Mutating a minibinder against a Desulfobotulus nickel transport protein

The target is a nickel transport protein from Desulfobotulus.

Target sequence: MKFRKLLTVPLAIGFMSLPLTAMAHTPLFSCFDNADGTIYCEGGFSDGSTAAGVPVIVKNGKGEEIQRLVLSRTSDIEFEKPKGNYSVLFDGGEGHRIEIPGSQIFE

Starting binder sequence: DRIYEVYLELLRVVVARFGPGYMQAANVDPNGPGYRAHRLALLIYREARRRGAYRRFERFAEEARSMSAAELLERLDRFREELAQ

Structure prediction before any mutation:
């Protein structure tokens, strides 16, 4: 009986932890409830670039535009919290839109 | 605006430690560590701007680059409290 030589190295696959450092230019948009009757939103991109001047559209529960804003020079805005259901749309153009329902905006 | 650039540097650390998934509407968890870290970073930025605490904020953001996820969350919370005094 021949003993077969195992060709395998112990494959210590290092856990292939690809670093998350190579993020694409992906829009980022977050909103927070200030708990004083206002909402604060900020935008940006995953590569660290600013979203200043990008439109932000506030819609009611029917999807109708009730306010149109632009992100400030510091890529943020504040606005009065709508009564009832609402959503907030970051409109960075084709493929760069994020819409957050008001039910996902927390303190 | 230098303090805003510092805030963006800190957010890059938060995203690197927790991933960007906490920012997606379908995955928002207000008690999740990424969401909490981002919220704390924002509160720190706003307080540092209000108080003019630019050097302290910049130093914190530099230190954050070497923090683990668990350390970052603890240190964000502690620093926010310190700034609020």
């Amino acid at each position: 009986m021949k003993f077969r030589k195992l060709l395998t190295v112990p494959l210590a696959i290092g856990f292939m932890s690809l670093p998350l450092t190579a993020m694409a230019h992906t829009p980022l948009f977050s909103c927070f409830d200030n708990a004083d009757g206002t909402i604060y939103c900020e935008g940006g991109f995953s590569d660290g670039s600013t979203a200043a001047g990008v439109p932000v559209i506030v819609k009611n529960g029917k999807g109708e535009e009730i306010q149109r804003l632009v992100l400030s020079r510091t890529s943020d805005i504040e606005f009065e919290k709508p009564k009832g259901n609402y959503s907030v749309l970051f409109d960075g153009g084709e493929g760069h839109r994020i819409e957050i329902p008001g039910s996902q905006i927390f303190e | 605006d230098r303090i805003y650039e510092v805030y963006l540097e800190l957010l890059r650390v938060v995203v690197a430690r927790f991933g960007p998934g906490y920012m997606q509407a379908a995955n928002v968890d207000p008690n999740g560590p990424g969401y909490r870290a981002h919220r704390l970073a924002l509160l720190i930025y706003r307080e540092a701007r209000r108080r003019g605490a630019y050097r302290r904020f910049e130093r914190f953001a530099e230190e954050a680059r070497s923090m683990s996820a668990a350390e970052l969350l603890e240190r964000l919370d502690r620093f926010r409290e310190e700034l609020a005094q």

Every structure and outcome here is a computed prediction, and none has been checked in the lab.

Q: What happens when the starting binder takes Y4S, V28I and R46T together?

A: The variant scores below the starting design, which remains the baseline. Originally, binder Tyr4 in helix 1 rests on target Thr74 and hydrogen-bonds to Ser75, loop residue Val28 touches target Phe106, and Arg46 in helix 3 forms a salt bridge with target Glu78. The variant cannot be placed reliably. The much shorter serine and threonine may fall short of their partners, but no single mutation can be blamed.

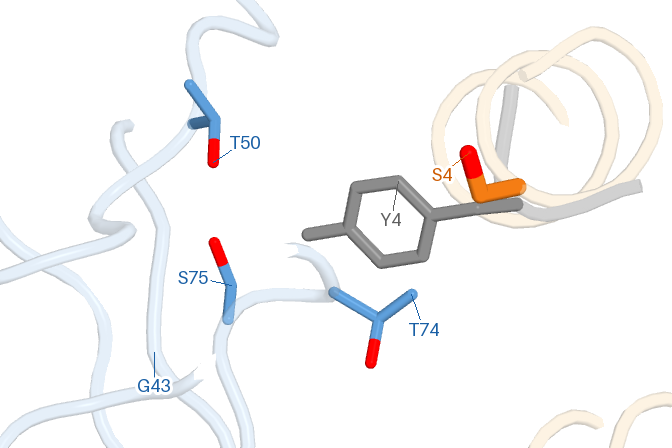
Y4S, laid onto the earlier pose, with the old side chain in gray, the new one in orange, and target Gly43, Thr50, Thr74 and Ser75 in blue. Dashes in these pictures mark polar contacts in a single prediction; the discussion ignores those that don't recur across predictions.

Q: How do Y35F and R39Y fare in helix 3?

A: They bring a predicted loss. In the baseline, binder Tyr35 and Arg39 both lie against target Phe32, and Tyr35 also reaches target Phe106. Both new side chains are aromatic, yet no dependable binding arrangement emerges. The missing hydroxyl, the missing charge or the new ring's shape could each matter.

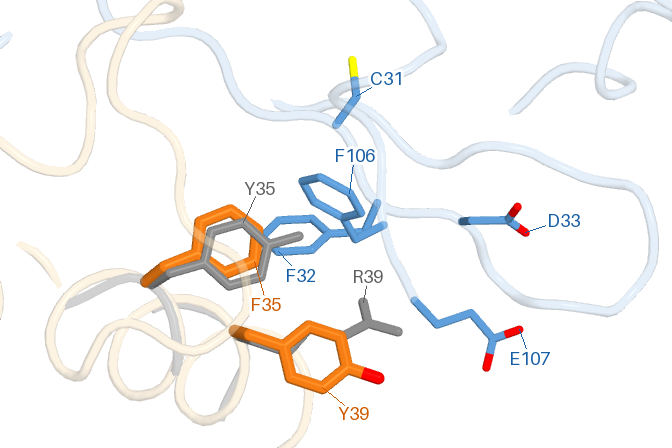
Y35F and R39Y, overlaid on the earlier pose, near target Cys31, Phe32, Asp33, Phe106 and Glu107.

Q: What about Y4E and L8M in helix 1, with R39E in helix 3?

A: The calculation disfavors this set. Binder Leu8 only grazes target Gly48, whereas Tyr4 and Arg39 sit against target Thr74 and Phe32, respectively. The variant's position is uncertain, so its contacts cannot be read. Added glutamates may be unwelcome on a target surface that already carries Asp33 and Glu42.

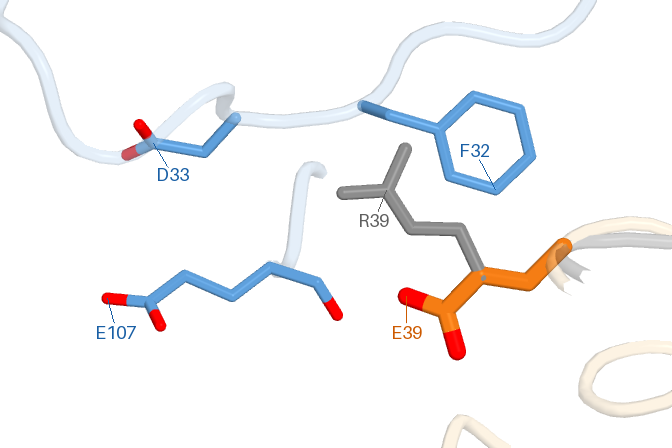
R39E, superimposed on the earlier pose, beside target Phe32, Asp33 and Glu107.

Q: What do the loop mutations G19F and V28F do?

A: The variant scores about level with the baseline and is not kept. Binder Gly19 has no consistent partner, while Phe19 lies against target Thr26 and Leu28. Binder position 28 leaves target Phe106 for Ile98 and Ile100. The rings find hydrophobic surfaces, but the binder sits differently, so they may simply trade one set of contacts for another.

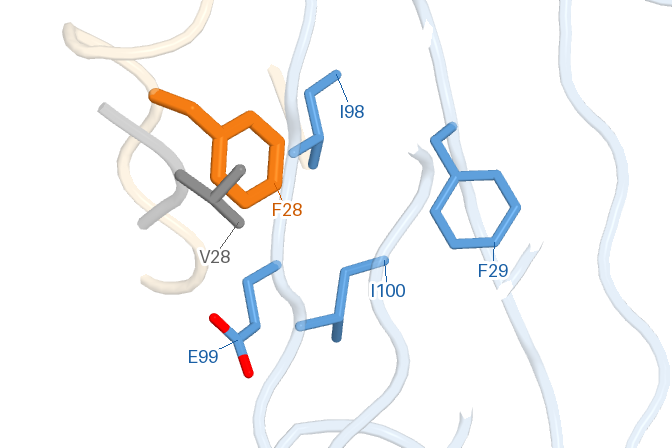
V28F, with the old binder laid onto the new pose, near target Phe29, Ile98, Glu99 and Ile100.

Q: And A25H in a loop, paired with H38Q in helix 3?

A: There is no clear predicted change, and the baseline stays. Binder Ala25 only brushes the target, whereas His25 settles against target Ser30 and Ile100. Meanwhile, binder position 38 loses its hydrogen bond to target Glu42 and most of its contact with Phe32. A gain at one site may offset a loss at the other.

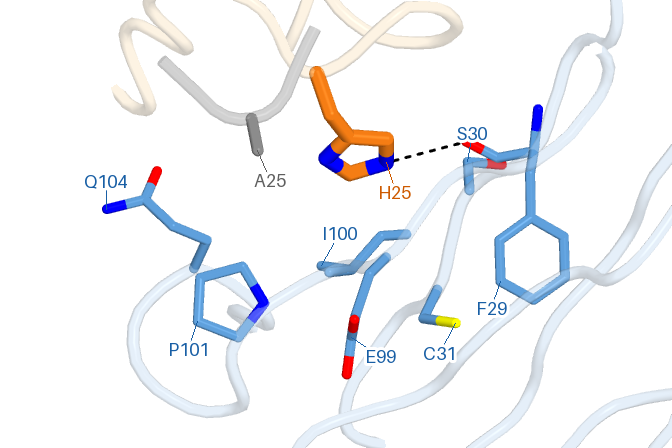
A25H among target residues including Ser30, Glu99, Ile100, Pro101 and Gln104.

Q: What comes of combining the loop mutations A25S and P30A with R46Q in helix 3?

A: The result is a large predicted gain, and all three enter the baseline. Binder Ser25 has no stable contact, Ala30 meets target Phe106 as proline did, and Gln46 gives up the salt bridge to target Glu78, only skimming Tyr40.

The new interactions appear elsewhere: the backbone of binder Val28 hydrogen-bonds to target Gln104, and binder Tyr35 to the backbone of target Cys31. Removing a rigid proline might let the loop settle differently, though the mutations' contributions cannot be separated.

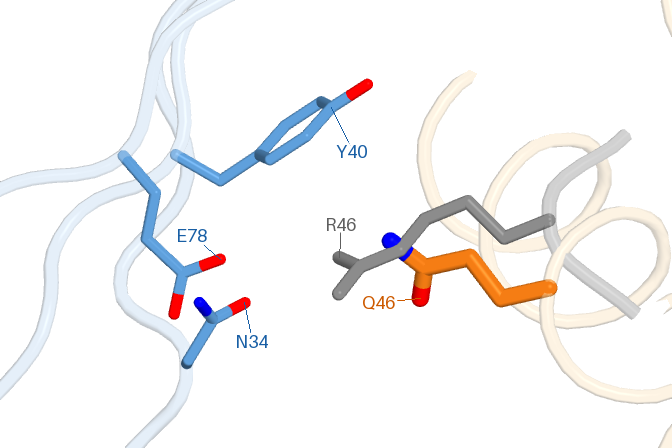
R46Q alongside target Asn34, Tyr40 and Glu78.

Q: What if A30P restores the loop proline while H38Y changes helix 3?

A: This variant scores below the new baseline. Binder Tyr38 keeps histidine's contact with target Phe32 and its hydrogen bond to Glu42, and adds packing against Ser30 and Glu42. Binder Pro30 still meets target Phe106. However, binder Tyr35 loses its contacts with target Cys31 and Phe106, bonding to the Glu107 backbone instead. That rearrangement may outweigh the added packing, and either mutation could cause it.

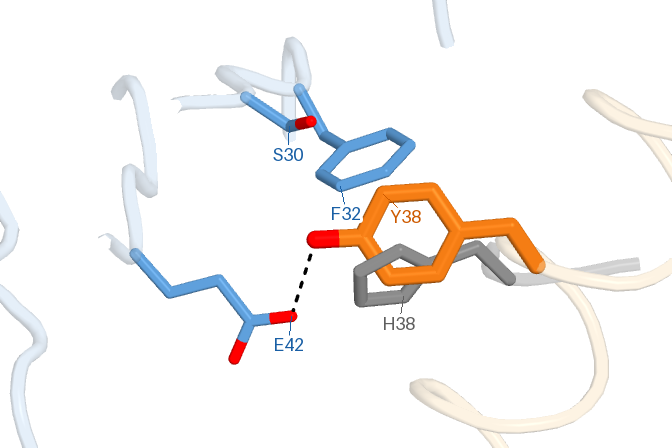
H38Y facing target Ser30, Phe32 and Glu42.

Q: How does the binder respond to P20I in helix 2 and D29S in the following loop?

A: The calculation favors the pair, and both are carried forward. Binder Pro20 hardly reaches target Leu28, but Ile20 packs against it, a natural match of hydrophobic side chains. Neither residue at binder position 29 has a steady partner. Target Gln104 now meets binder Ala30 in place of Val28, and binder Gln24 leaves target Leu28. Isoleucine's packing is a plausible explanation, but D29S may also contribute.

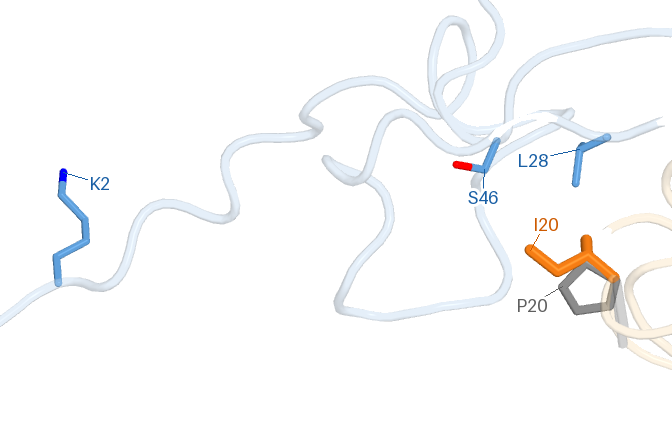
P20I with target Lys2, Leu28 and Ser46.

Q: What does the loop mutation N31V do alone?

A: It produces a predicted loss and is dropped. Binder position 31 lies against target Phe106 as either asparagine or valine, so the contacts do not explain the result. Perhaps valine, which branches close to the backbone, suits the loop's shape less well.

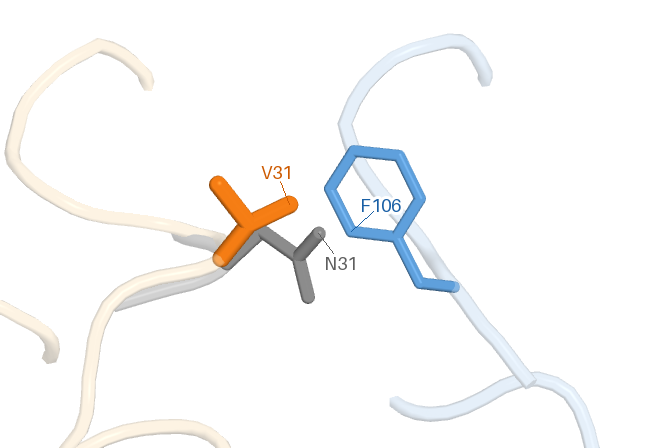
N31V next to target Phe106.

Q: How about V15L in helix 1?

A: It scores far below the baseline. Binder Val15 makes no lasting target contact, and Leu15 only grazes target Leu28, but the whole binder shifts. Its Tyr22 and Met23 move onto target Thr26, its Ile20 and Met23 leave target Leu28, and its Tyr4 stops packing against target Thr74. A slightly larger side chain may be enough to disturb how the helices sit.

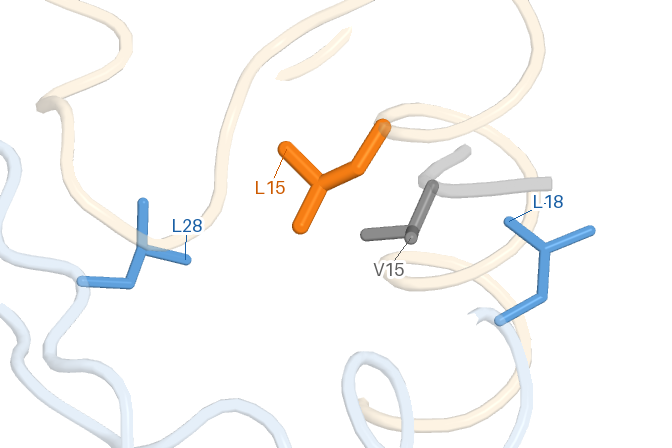
V15L shown with target Leu18 and Leu28.

Q: What follows from making Y4I, A30R and L42I at once?

A: A large predicted loss follows. In the baseline, binder Tyr4 rests on target Thr74 and hydrogen-bonds to its backbone, Ala30 fits against target Gln104 and Phe106, and Leu42 in helix 3 covers target Phe32 and Tyr40. The variant has no trustworthy placement. Isoleucine cannot supply tyrosine's hydrogen bond, arginine may crowd the loop, and altered branching at position 42 may spoil the fit.

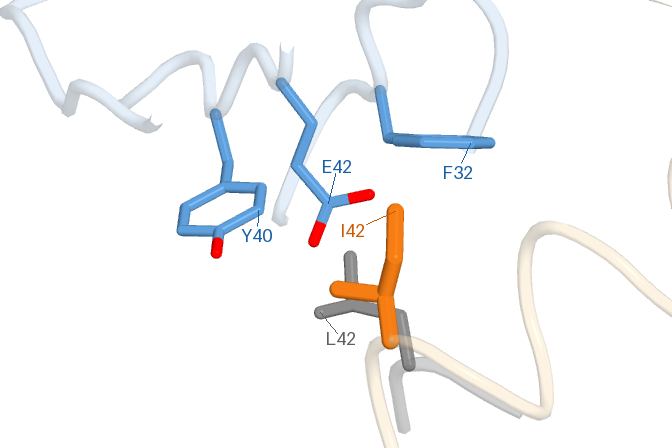
L42I, laid onto the earlier pose, by target Phe32, Tyr40 and Glu42.

Q: Where do Y4Q in helix 1 and H38F in helix 3 leave the design?

A: The pair is strongly disfavored by the calculation. Glutamine removes the binder ring that lies against target Thr74. Phenylalanine could still meet target Phe32, but it cannot reproduce histidine's hydrogen bond to target Glu42. Either loss could matter, and the modelled complex is too uncertain to say more.

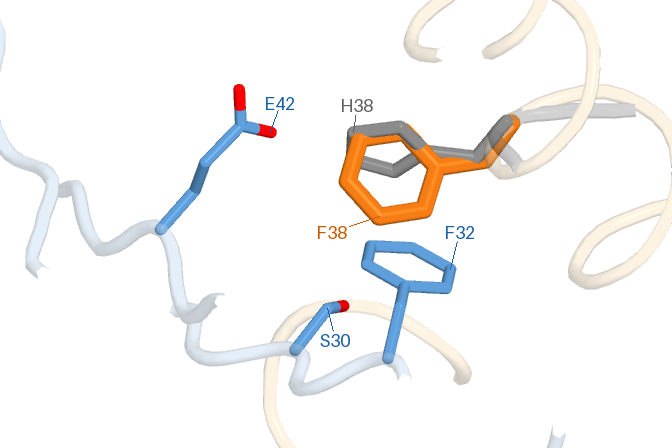
H38F, overlaid on the earlier pose, with target Ser30, Phe32 and Glu42.

Q: What is the effect of A16R in helix 1?

A: It scores about the same as the baseline and is not adopted. Neither alanine nor arginine engages the target consistently, which may be why so different a side chain is tolerated. Binder Ala30 loses its contact with target Gln104 at no evident cost.

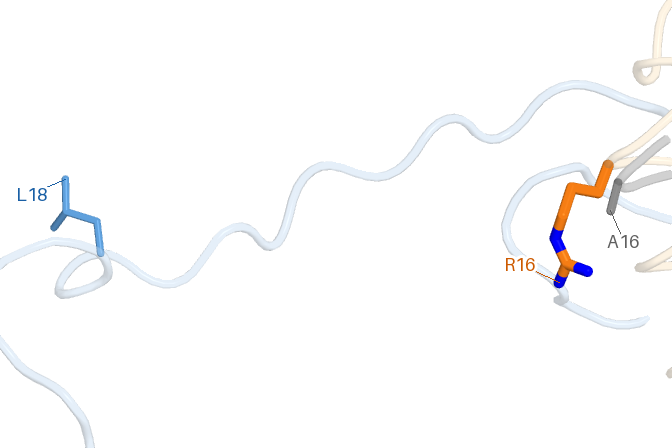
A16R shown with target Leu18.

Q: How does Y35L fare on its own in helix 3?

A: The calculation disfavors it. Binder Leu35 still lies against target Phe32 and Phe106, but tyrosine's hydrogen bonds to the backbones of target Cys31 and Phe106 disappear. The contact between binder Ala30 and target Gln104 also goes, as it does harmlessly with A16R. This suggests that tyrosine offers something beyond hydrophobic bulk, probably through its hydroxyl.

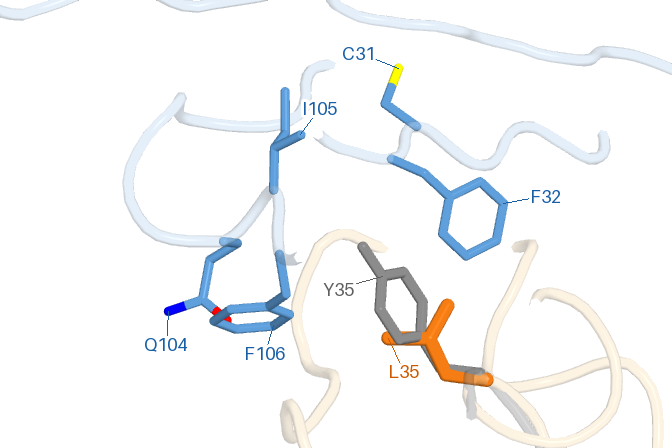
Y35L amid target Cys31, Phe32, Gln104, Ile105 and Phe106.

Q: What happens with the loop mutation G32A?

A: The variant scores above the baseline and replaces it. Neither glycine nor alanine holds a steady target contact here, and binder Ala30 again loses target Gln104, so the contacts offer no explanation. Alanine allows fewer backbone conformations and may help hold the loop in a suitable shape.

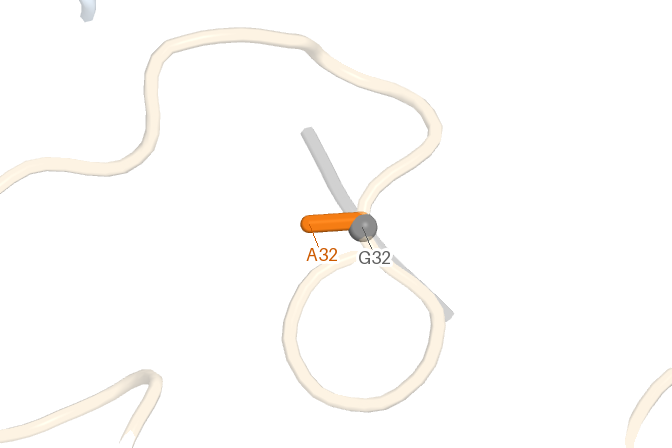
G32A in the binder, with no target residue close enough to be drawn.

Q: What about N27T and S29N in the loop, together with R39I in helix 3?

A: This combination gives a predicted loss. Binder Arg39 lies against target Phe32 and Glu107 and hydrogen-bonds to the Asp33 backbone. In the variant, the binder sits differently, with Ile39 against target Leu28, Phe29 and Glu42, and both mutated loop positions lose their faint contact with target Phe106. Losing arginine's reach and hydrogen bond may drive the move, though the loop mutations could share responsibility.

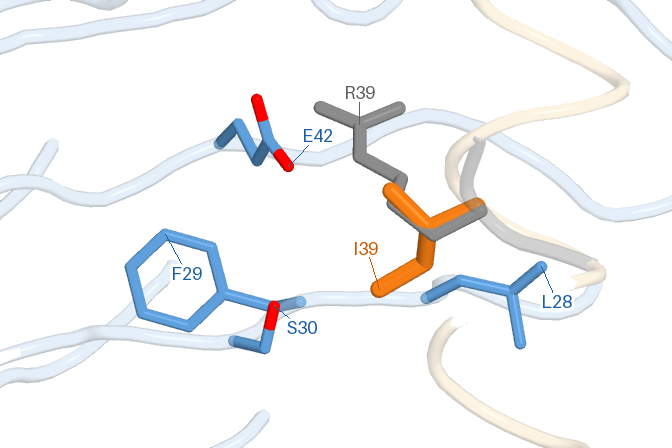
R39I, with the old binder laid onto the new pose, near target Leu28, Phe29, Ser30 and Glu42.

Q: How do Y7N, A30I and R39T perform together?

A: They score far below the baseline. Before mutation, binder Tyr7 in helix 1 touches and hydrogen-bonds to target Glu42, Ala30 meets target Phe106, and Arg39 spans target Phe32, Asp33 and Glu107. Afterward, no convincing arrangement is found. Asparagine and threonine may be too short, and isoleucine too bulky, but the effects are entangled.

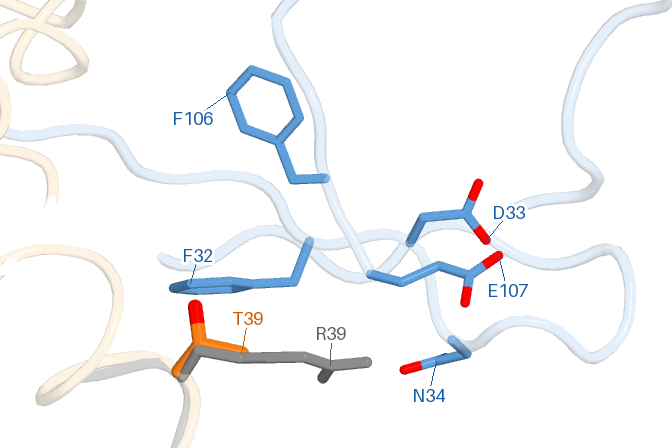
R39T, superimposed on the earlier pose, with target Phe32, Asp33, Asn34, Phe106 and Glu107.

The best design overall is the baseline reached with G32A. It carries P20I, A25S, D29S, P30A, G32A and R46Q, scores far above the starting binder, and has a confidently predicted interface.

Final binder sequence: DRIYEVYLELLRVVVARFGIGYMQSANVSANAPGYRAHRLALLIYQEARRRGAYRRFERFAEEARSMSAAELLERLDRFREELAQ

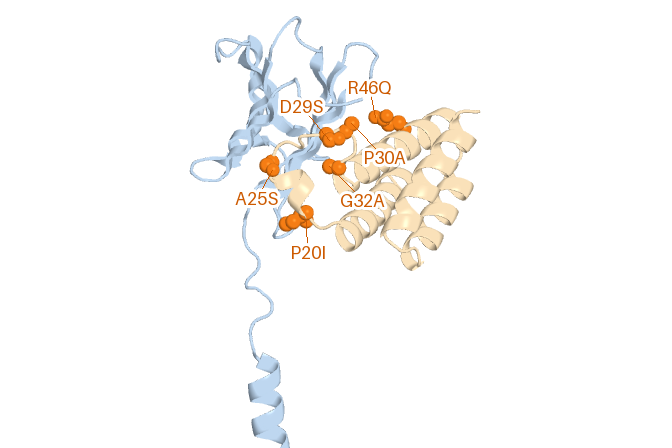
The whole final complex, with the target in pale blue, the binder in pale orange, and side chains that differ from the start as orange spheres.

For this target, the predictions favor a binder that surrounds the strand residue Phe32 while making hydrogen bonds nearby. Binder helix 3 does this with Tyr35, His38, Arg39 and Leu42. The clearest evidence is for Tyr35, which bonds to the target backbone and scores above leucine. His38 pairs ring packing with a bond to target Glu42, Arg39 reaches the target Asp33 backbone, and Leu42 adds hydrophobic contact with target Tyr40. In helix 1, Tyr4 and Tyr7 offer rings and hydroxyls to target Thr74 and Glu42. Apart from Tyr35, these residues are mutated only in combinations, so their individual requirements are less certain.

Around that core, the predictions favor hydrophobic side chains at binder positions 20 and 23 against target Leu28. In the binder loop, small alanines at 26 and 30 meet target Ile100 and Phe106, asparagine is favored over valine at 31, and alanine over glycine at 32. The salt bridge to target Glu78 appears dispensable. The calculations argue against leucine at binder position 15, and against combinations that strip out Tyr4, Tyr7 or Arg39. Extra packing alone brings no assured predicted gain, especially when it displaces existing contacts.